# Changes to a minibinder against a CxxC-x17-CxxC domain-containing protein

Target sequence: MVFSDKTLVCRDCGGEFVFTAGEQEFYAEKGFENEPSRCPECRRSRRQQNNSRARAPRERKMYEVVCDQCGQMTSVPFQPNGSRPVYCPDCYRSKRRDSWG

Starting binder sequence: SKAKRLLRKLREILKDLEELRKNENWDLFDIVDDEFLDTMEKYAEEMGKYSYNQLQAIYRESIYENDFFYIYYLIDYLLQ

Backbone model:
């Protein structure tokens, strides 16, 4: 399909922006269902806002857990809710080669 | 379920993000990042704010560290 530049309106700022032909080709290639709803500036701002809500990367909090496969003490960077098994890195890597959903 | 479909979509998007981050293709990265964040928001509508906050924090740290191990781990944990 041949694409041509098209003008869209940013949902966040209300400003017009160009959805370029090259970007449209990329969307089609990746199978993204929707047109972009945000201009490039607002996309960047959204990414930066999400960074300010996350914990500072230099102080990643780790939670101690017991591996449900091997029984070894390990840690993960999120708080498990207790309803799902957790694995140490080695056991996780062993299970992840397309055998675990 | 819709939640698991969204998690699998997130997992697929991460493959592109990992490559774009490695190549420092930030213009395309921002486009794919925006799609990832939209998909995370849809997931949060299904599963609640706690799951969203965990995903968001680990995802942002993965980009900063250029190490996507734990964001894949968390998605796979949630898919169980």

The target was a CxxC-x17-CxxC domain-containing protein, or one domain of it, and the 80-residue helical binder spanned two of its surfaces. Binder helix 2 lay against an aromatic patch (target F26, Y27 and F32) bordered by arginines (target R38, R43, R46 and R47). Helix 4 lay along the stretch from target V76 to R93, with helix 3 making contacts in between.

All structures and binding outcomes here came from computation, and none was measured. Residues belong to the binder unless labelled as the target's.

## Trial 1: D76E

The predicted verdict on D76E was reduced binding. In helix 4, D76 had rested against target Y92 and hydrogen-bonded to it. Glutamate kept the contact but lost the bond, and Y73 came away from target Y87. With the charge unchanged, the extra length was the likely cause.

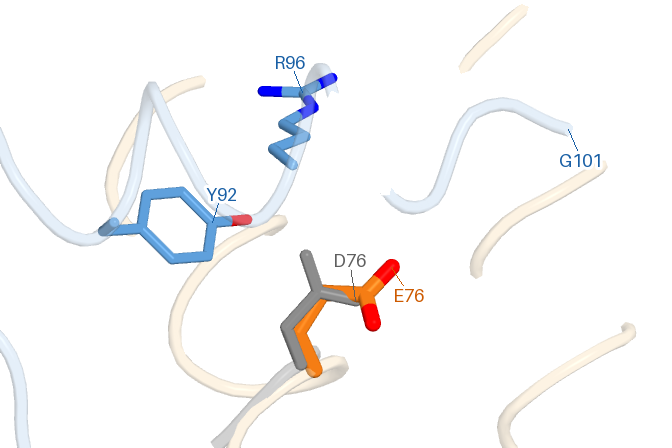
D76E near target Y92 and R96, with the old side chain gray, the new one orange and target residues blue. Throughout, dashed lines are the polar contacts of just the one model drawn; the description keeps to bonds found in a majority of the models.

## Trial 2: D38F

Judged against the best design so far, the D38F variant's modelled hold was neither firmer nor looser. This helix 2 position traded salt bridges with target R38 and R46 for packing against target N34. Target R46 also lost E41 as a partner and gained D33, so the exchanges may have cancelled out.

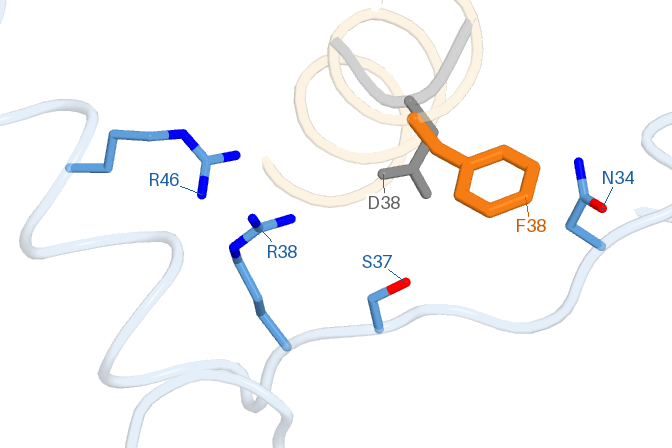
D38F with target N34, S37, R38 and R46.

## Trial 3: Y77T

For the Y77T variant, predicted affinity declined. Y77 had reached from helix 4 to lie among target F78, P80, R84 and V86 and hydrogen-bond to target N81. Threonine retained only the packing and backbone hydrogen bond with target R84, and was probably too short to fill the site.

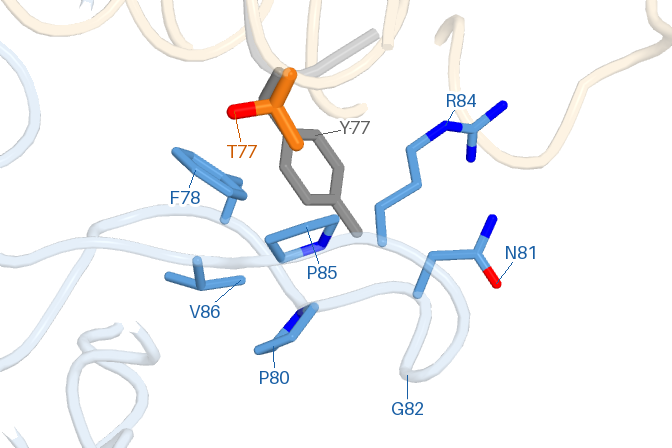
Y77T with target F78, P80, N81, R84 and V86.

## Trial 4: I31M

For this binder, I31M was predicted to help binding. In helix 2, isoleucine had touched target E23, F26, Y27 and R43. Methionine exchanged target F26 for target F19 and added a backbone hydrogen bond to target Y27.

Helix 1 also engaged, with R5 pairing with target E33 and K9 bonding to the backbone of target G31. D33 replaced D38 and E41 as the partner of target R46. The flexible, unbranched side chain may have let both helices settle better. I31M was carried forward.

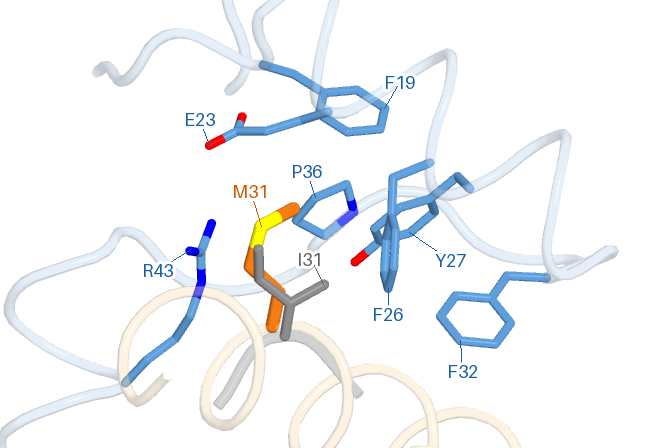
I31M with target F19, E23, F26, Y27 and R43.

## Trial 5: D38N

In the prediction, D38N seemed to help binding. With M31 in place, D38 had formed salt bridges with target R11 and R38, touched target N34 and hydrogen-bonded to target S37. Asparagine gave up the bridges, kept the rest and bonded to the backbone of target E35, while D34 gained packing against target P36 and R43. A compact, neutral residue apparently suited this loop despite the arginines nearby. D38N joined I31M in the best design so far.

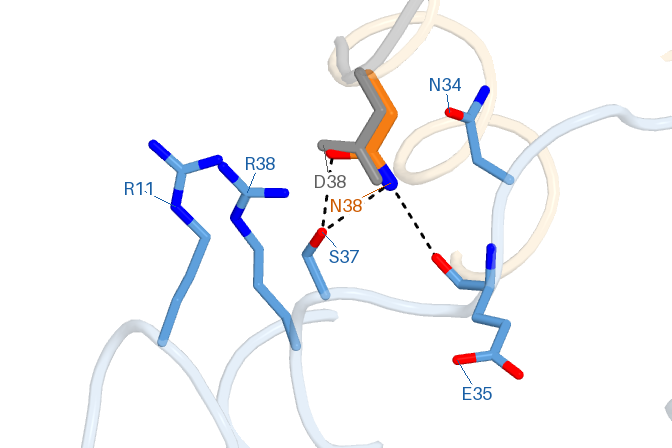
D38N with target R11, N34, E35, S37 and R38.

## Trial 6: Y70R

Computed affinity with Y70R showed no real departure from the best design so far. At this helix 4 position, both side chains lay against target P77, suggesting that arginine's hydrocarbon stem could stand in for the ring.

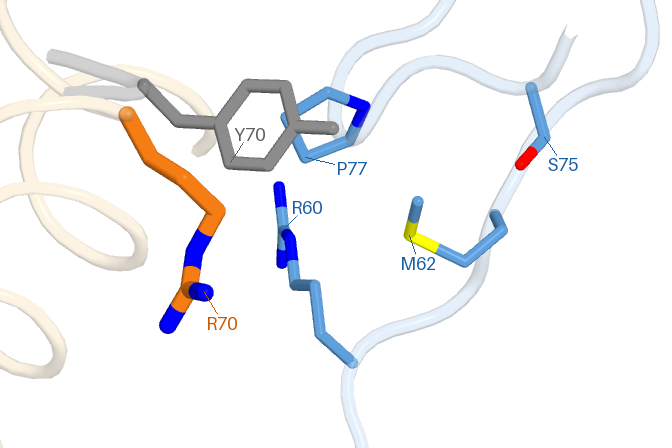
Y70R with target M62, S75 and P77.

## Trial 7: Y64I

The verdict on Y64I was essentially unchanged predicted binding. In helix 3, tyrosine had met target N51, A56 and P57, whereas isoleucine met target N50, R53, A54 and R58. The salt bridge from E61 moved from target R60 to target R58. This part of the target seemed to offer comparable alternative contacts.

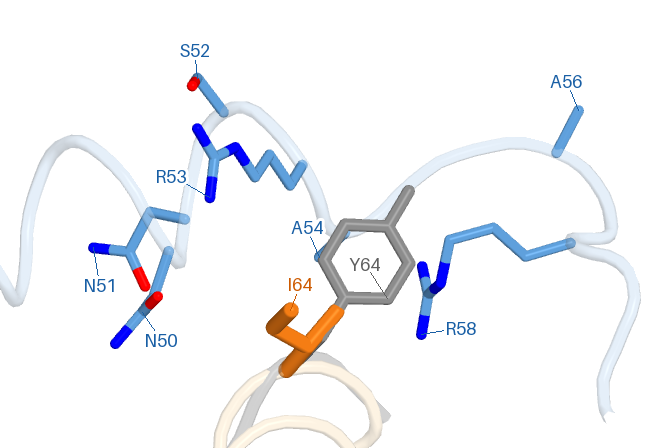
Y64I with target N50, N51, R53, A54, A56 and R58.

## Trial 8: R60Q

Against the best design so far, the R60Q variant's expected hold was about as firm. Binder R60, in helix 3, had sat near the like charge of target R55. Glutamine removed that pairing and only grazed target R46 and N50, so the repulsion had probably cost little.

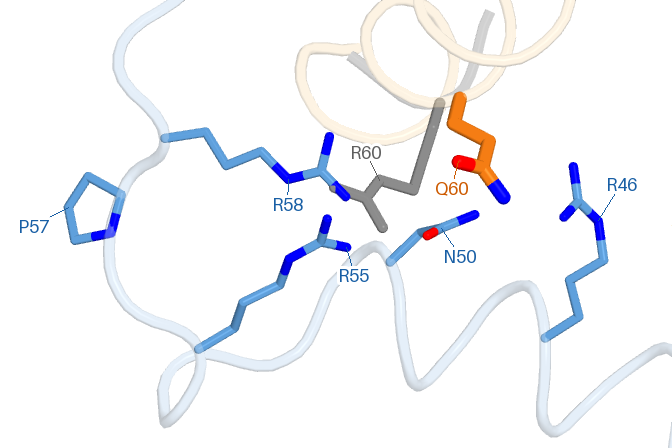
R60Q with target R46, N50 and R55.

## Trial 9: Y72F

For the Y72F variant, modelled affinity held steady. This helix 4 ring shifted from target R96 to target W100, while the backbone hydrogen bond to target Y92 survived. The hydroxyl appeared dispensable.

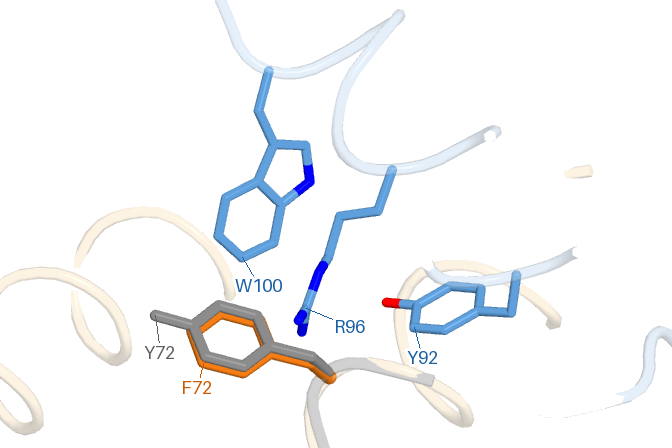
Y72F with target Y92, R96 and W100.

## Trial 10: R5K

For this binder, R5K was predicted to be binding-neutral. Arginine had formed a salt bridge from helix 1 to target E33, and lysine found no lasting partner. That bridge probably contributed little, as is common for charge pairs open to water.

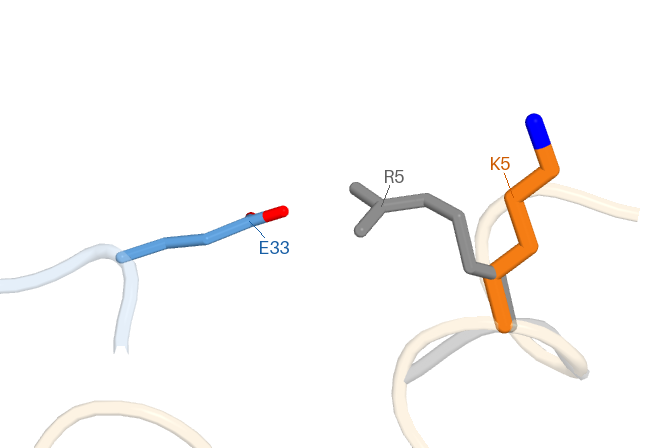
R5K with target E33.

## Trial 11: K15T

K15T seemed neutral for computed binding. Neither lysine nor threonine made a consistent target contact from this helix 1 position, so there was little to gain or lose.

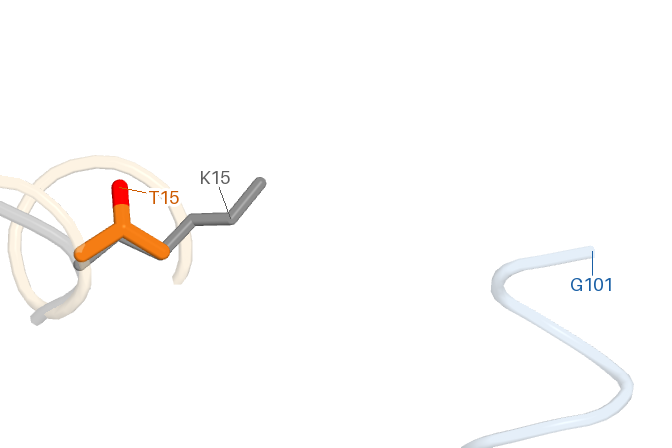
K15T with target G101.

## Trial 12: R60E

Predicted affinity with R60E stayed level with the best design so far. Reversing the charge replaced the close approach to target R55 with a salt bridge to target R46 and a hydrogen bond to target N50. However, E61 lost its bridge to target R60. Since positive, neutral and negative residues fared alike, charge at position 60 seemed unimportant.

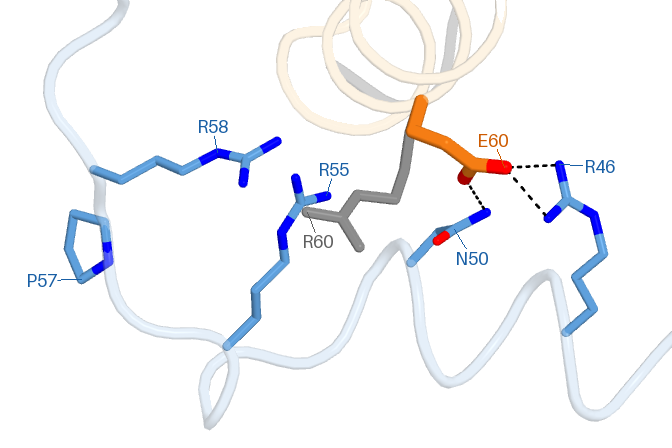
R60E with target R46, N50 and R55.

## Trial 13: E35S

The computed verdict on E35S was weaker binding. From helix 2, E35 had lain against target F32 and N34, hydrogen-bonding to the latter's side chain and to the backbone of target E33 and N34. Serine kept only the contact with target F32, and T39 lost its bond to target N34. Serine was probably too short to sustain this network, and new contacts from K9, I13 and K42 did not compensate.

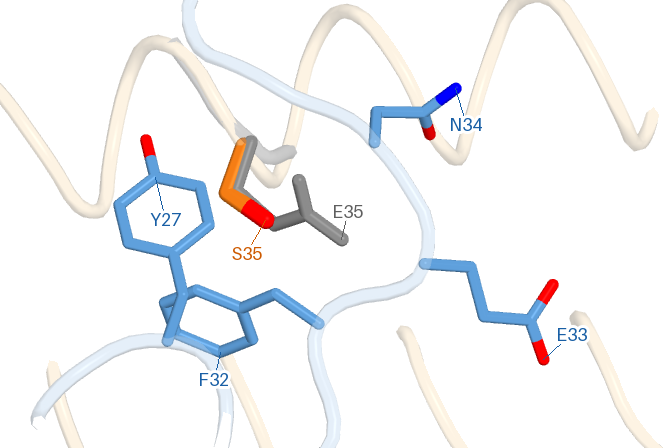
E35S with target F32, E33 and N34.

## Trial 14: D34Y

Judged against the best design so far, the D34Y variant's predicted hold was far looser. D34, in helix 2, had hydrogen-bonded to the backbone of target S37 and R38 and formed a salt bridge with target R38. Tyrosine leaned on target R38, R43 and R46 but made none of those bonds, and helix 1 lost its contacts with target G31 and E33. A bulky, neutral ring apparently could not replace a small carboxylate tucked against the loop.

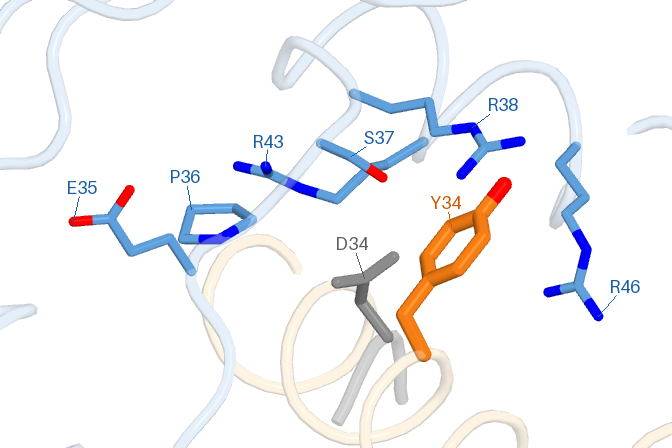
D34Y with target S37, R38, R43 and R46.

## Trial 15: N38V

For the N38V variant, expected affinity held steady. Valine stayed against target N34 without asparagine's hydrogen bonds to target E35 and S37, while D34 gained a bond to target S37. The earlier benefit of D38N may therefore have owed more to a small, uncharged side chain than to particular bonds.

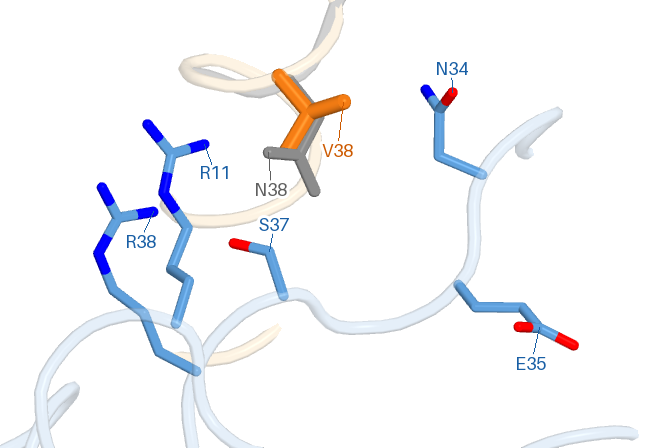
N38V with target N34, E35 and S37.

## Trial 16: V32M

For this binder, V32M greatly hindered predicted binding. Both side chains reached from helix 2 to target F26 and F32, and D34 merely shifted its packing from target P36 to target R38. The contacts did not explain so large a loss, though a tight fit favoring compact valine is one possibility.

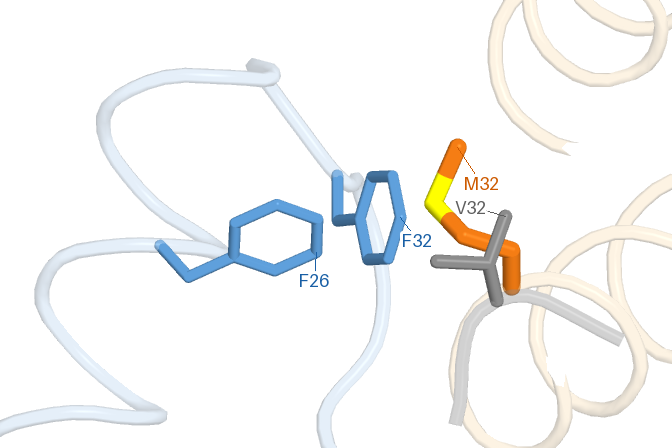
V32M with target F26 and F32.

## Trial 17: Y77E

In the model, Y77E seemed to hurt binding severely. Glutamate still touched target F78 and gained a salt bridge with target R84. It lost tyrosine's hydrogen bonds and its packing against target P80, R84 and V86, and helix 3 shed contacts too. Together with Y77T, this suggested a need for a large ring that a charge pair could not meet.

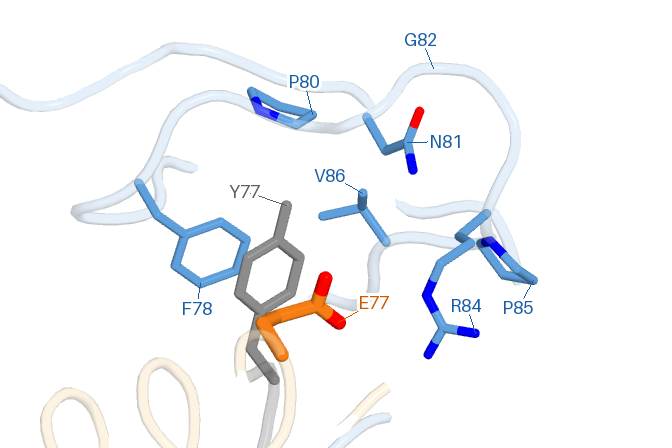
Y77E with target F78, P80, N81, R84 and V86.

## Trial 18: D34Q

Computed affinity with D34Q fell below that of the best design so far. Glutamine preserved the hydrogen bonds to the backbone of target S37 and R38, but not the salt bridge. Keeping those bonds may explain why it fared less badly than tyrosine, while lost charge or added length could account for the decline.

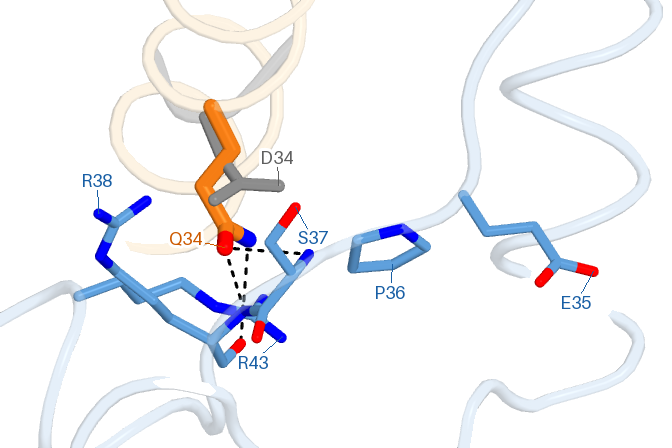
D34Q with target P36, S37, R38 and R43.

## Trial 19: D34E

The predicted verdict on D34E was reduced binding. Glutamate kept the bonds to the target backbone and formed salt bridges with target R38 and R43, but neighboring D33 lost its bridge to target R46. Charge alone seemed insufficient: every larger replacement did worse, pointing to aspartate's short reach.

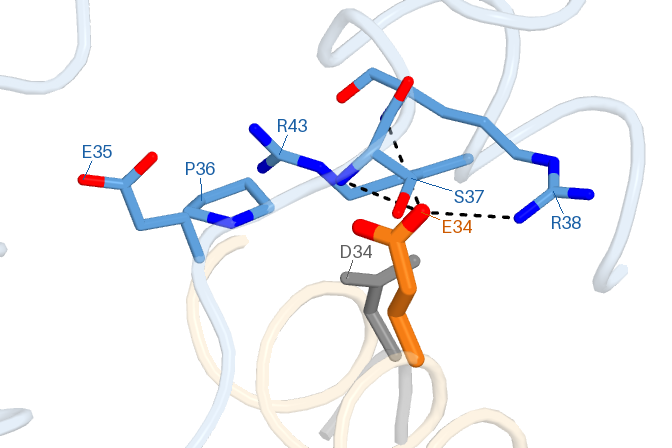
D34E with target P36, S37, R38 and R43.

## The design with I31M and D38N

The best design overall carried only I31M and D38N. It was predicted to bind far better than the starting binder, and its interface was modelled with confidence.

Final binder sequence: SKAKRLLRKLREILKDLEELRKNENWDLFDMVDDEFLNTMEKYAEEMGKYSYNQLQAIYRESIYENDFFYIYYLIDYLLQ

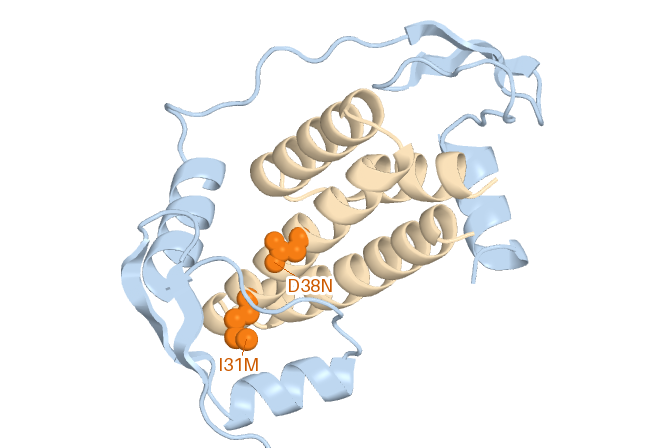
The whole final complex, with the target pale blue, the binder pale orange and the I31M and D38N side chains as orange spheres.

## What this target wants from a binder

The predictions favored an interface carried by helices 2 and 4. At the aromatic patch, they preferred flexible methionine at position 31 but compact valine at 32. Along the loop from target E33 to R38, they favored aspartate at 34, glutamate's hydrogen-bonding reach at 35, and a small neutral residue such as asparagine or valine at 38. In helix 4, they favored aspartate at 76 to bond with target Y92, and tyrosine at 77 to combine broad packing with hydrogen bonds.

The changes to avoid were lengthening the side chains at 32, 34 or 76, shortening the one at 35, and removing the ring at 77. Positions 5, 15, 60, 64, 70 and 72 tolerated the substitutions tried. Although the target is rich in arginine, new salt bridges from positions 34, 60 and 77 did not improve predicted binding, so side-chain fit appeared to matter more than added charge pairs.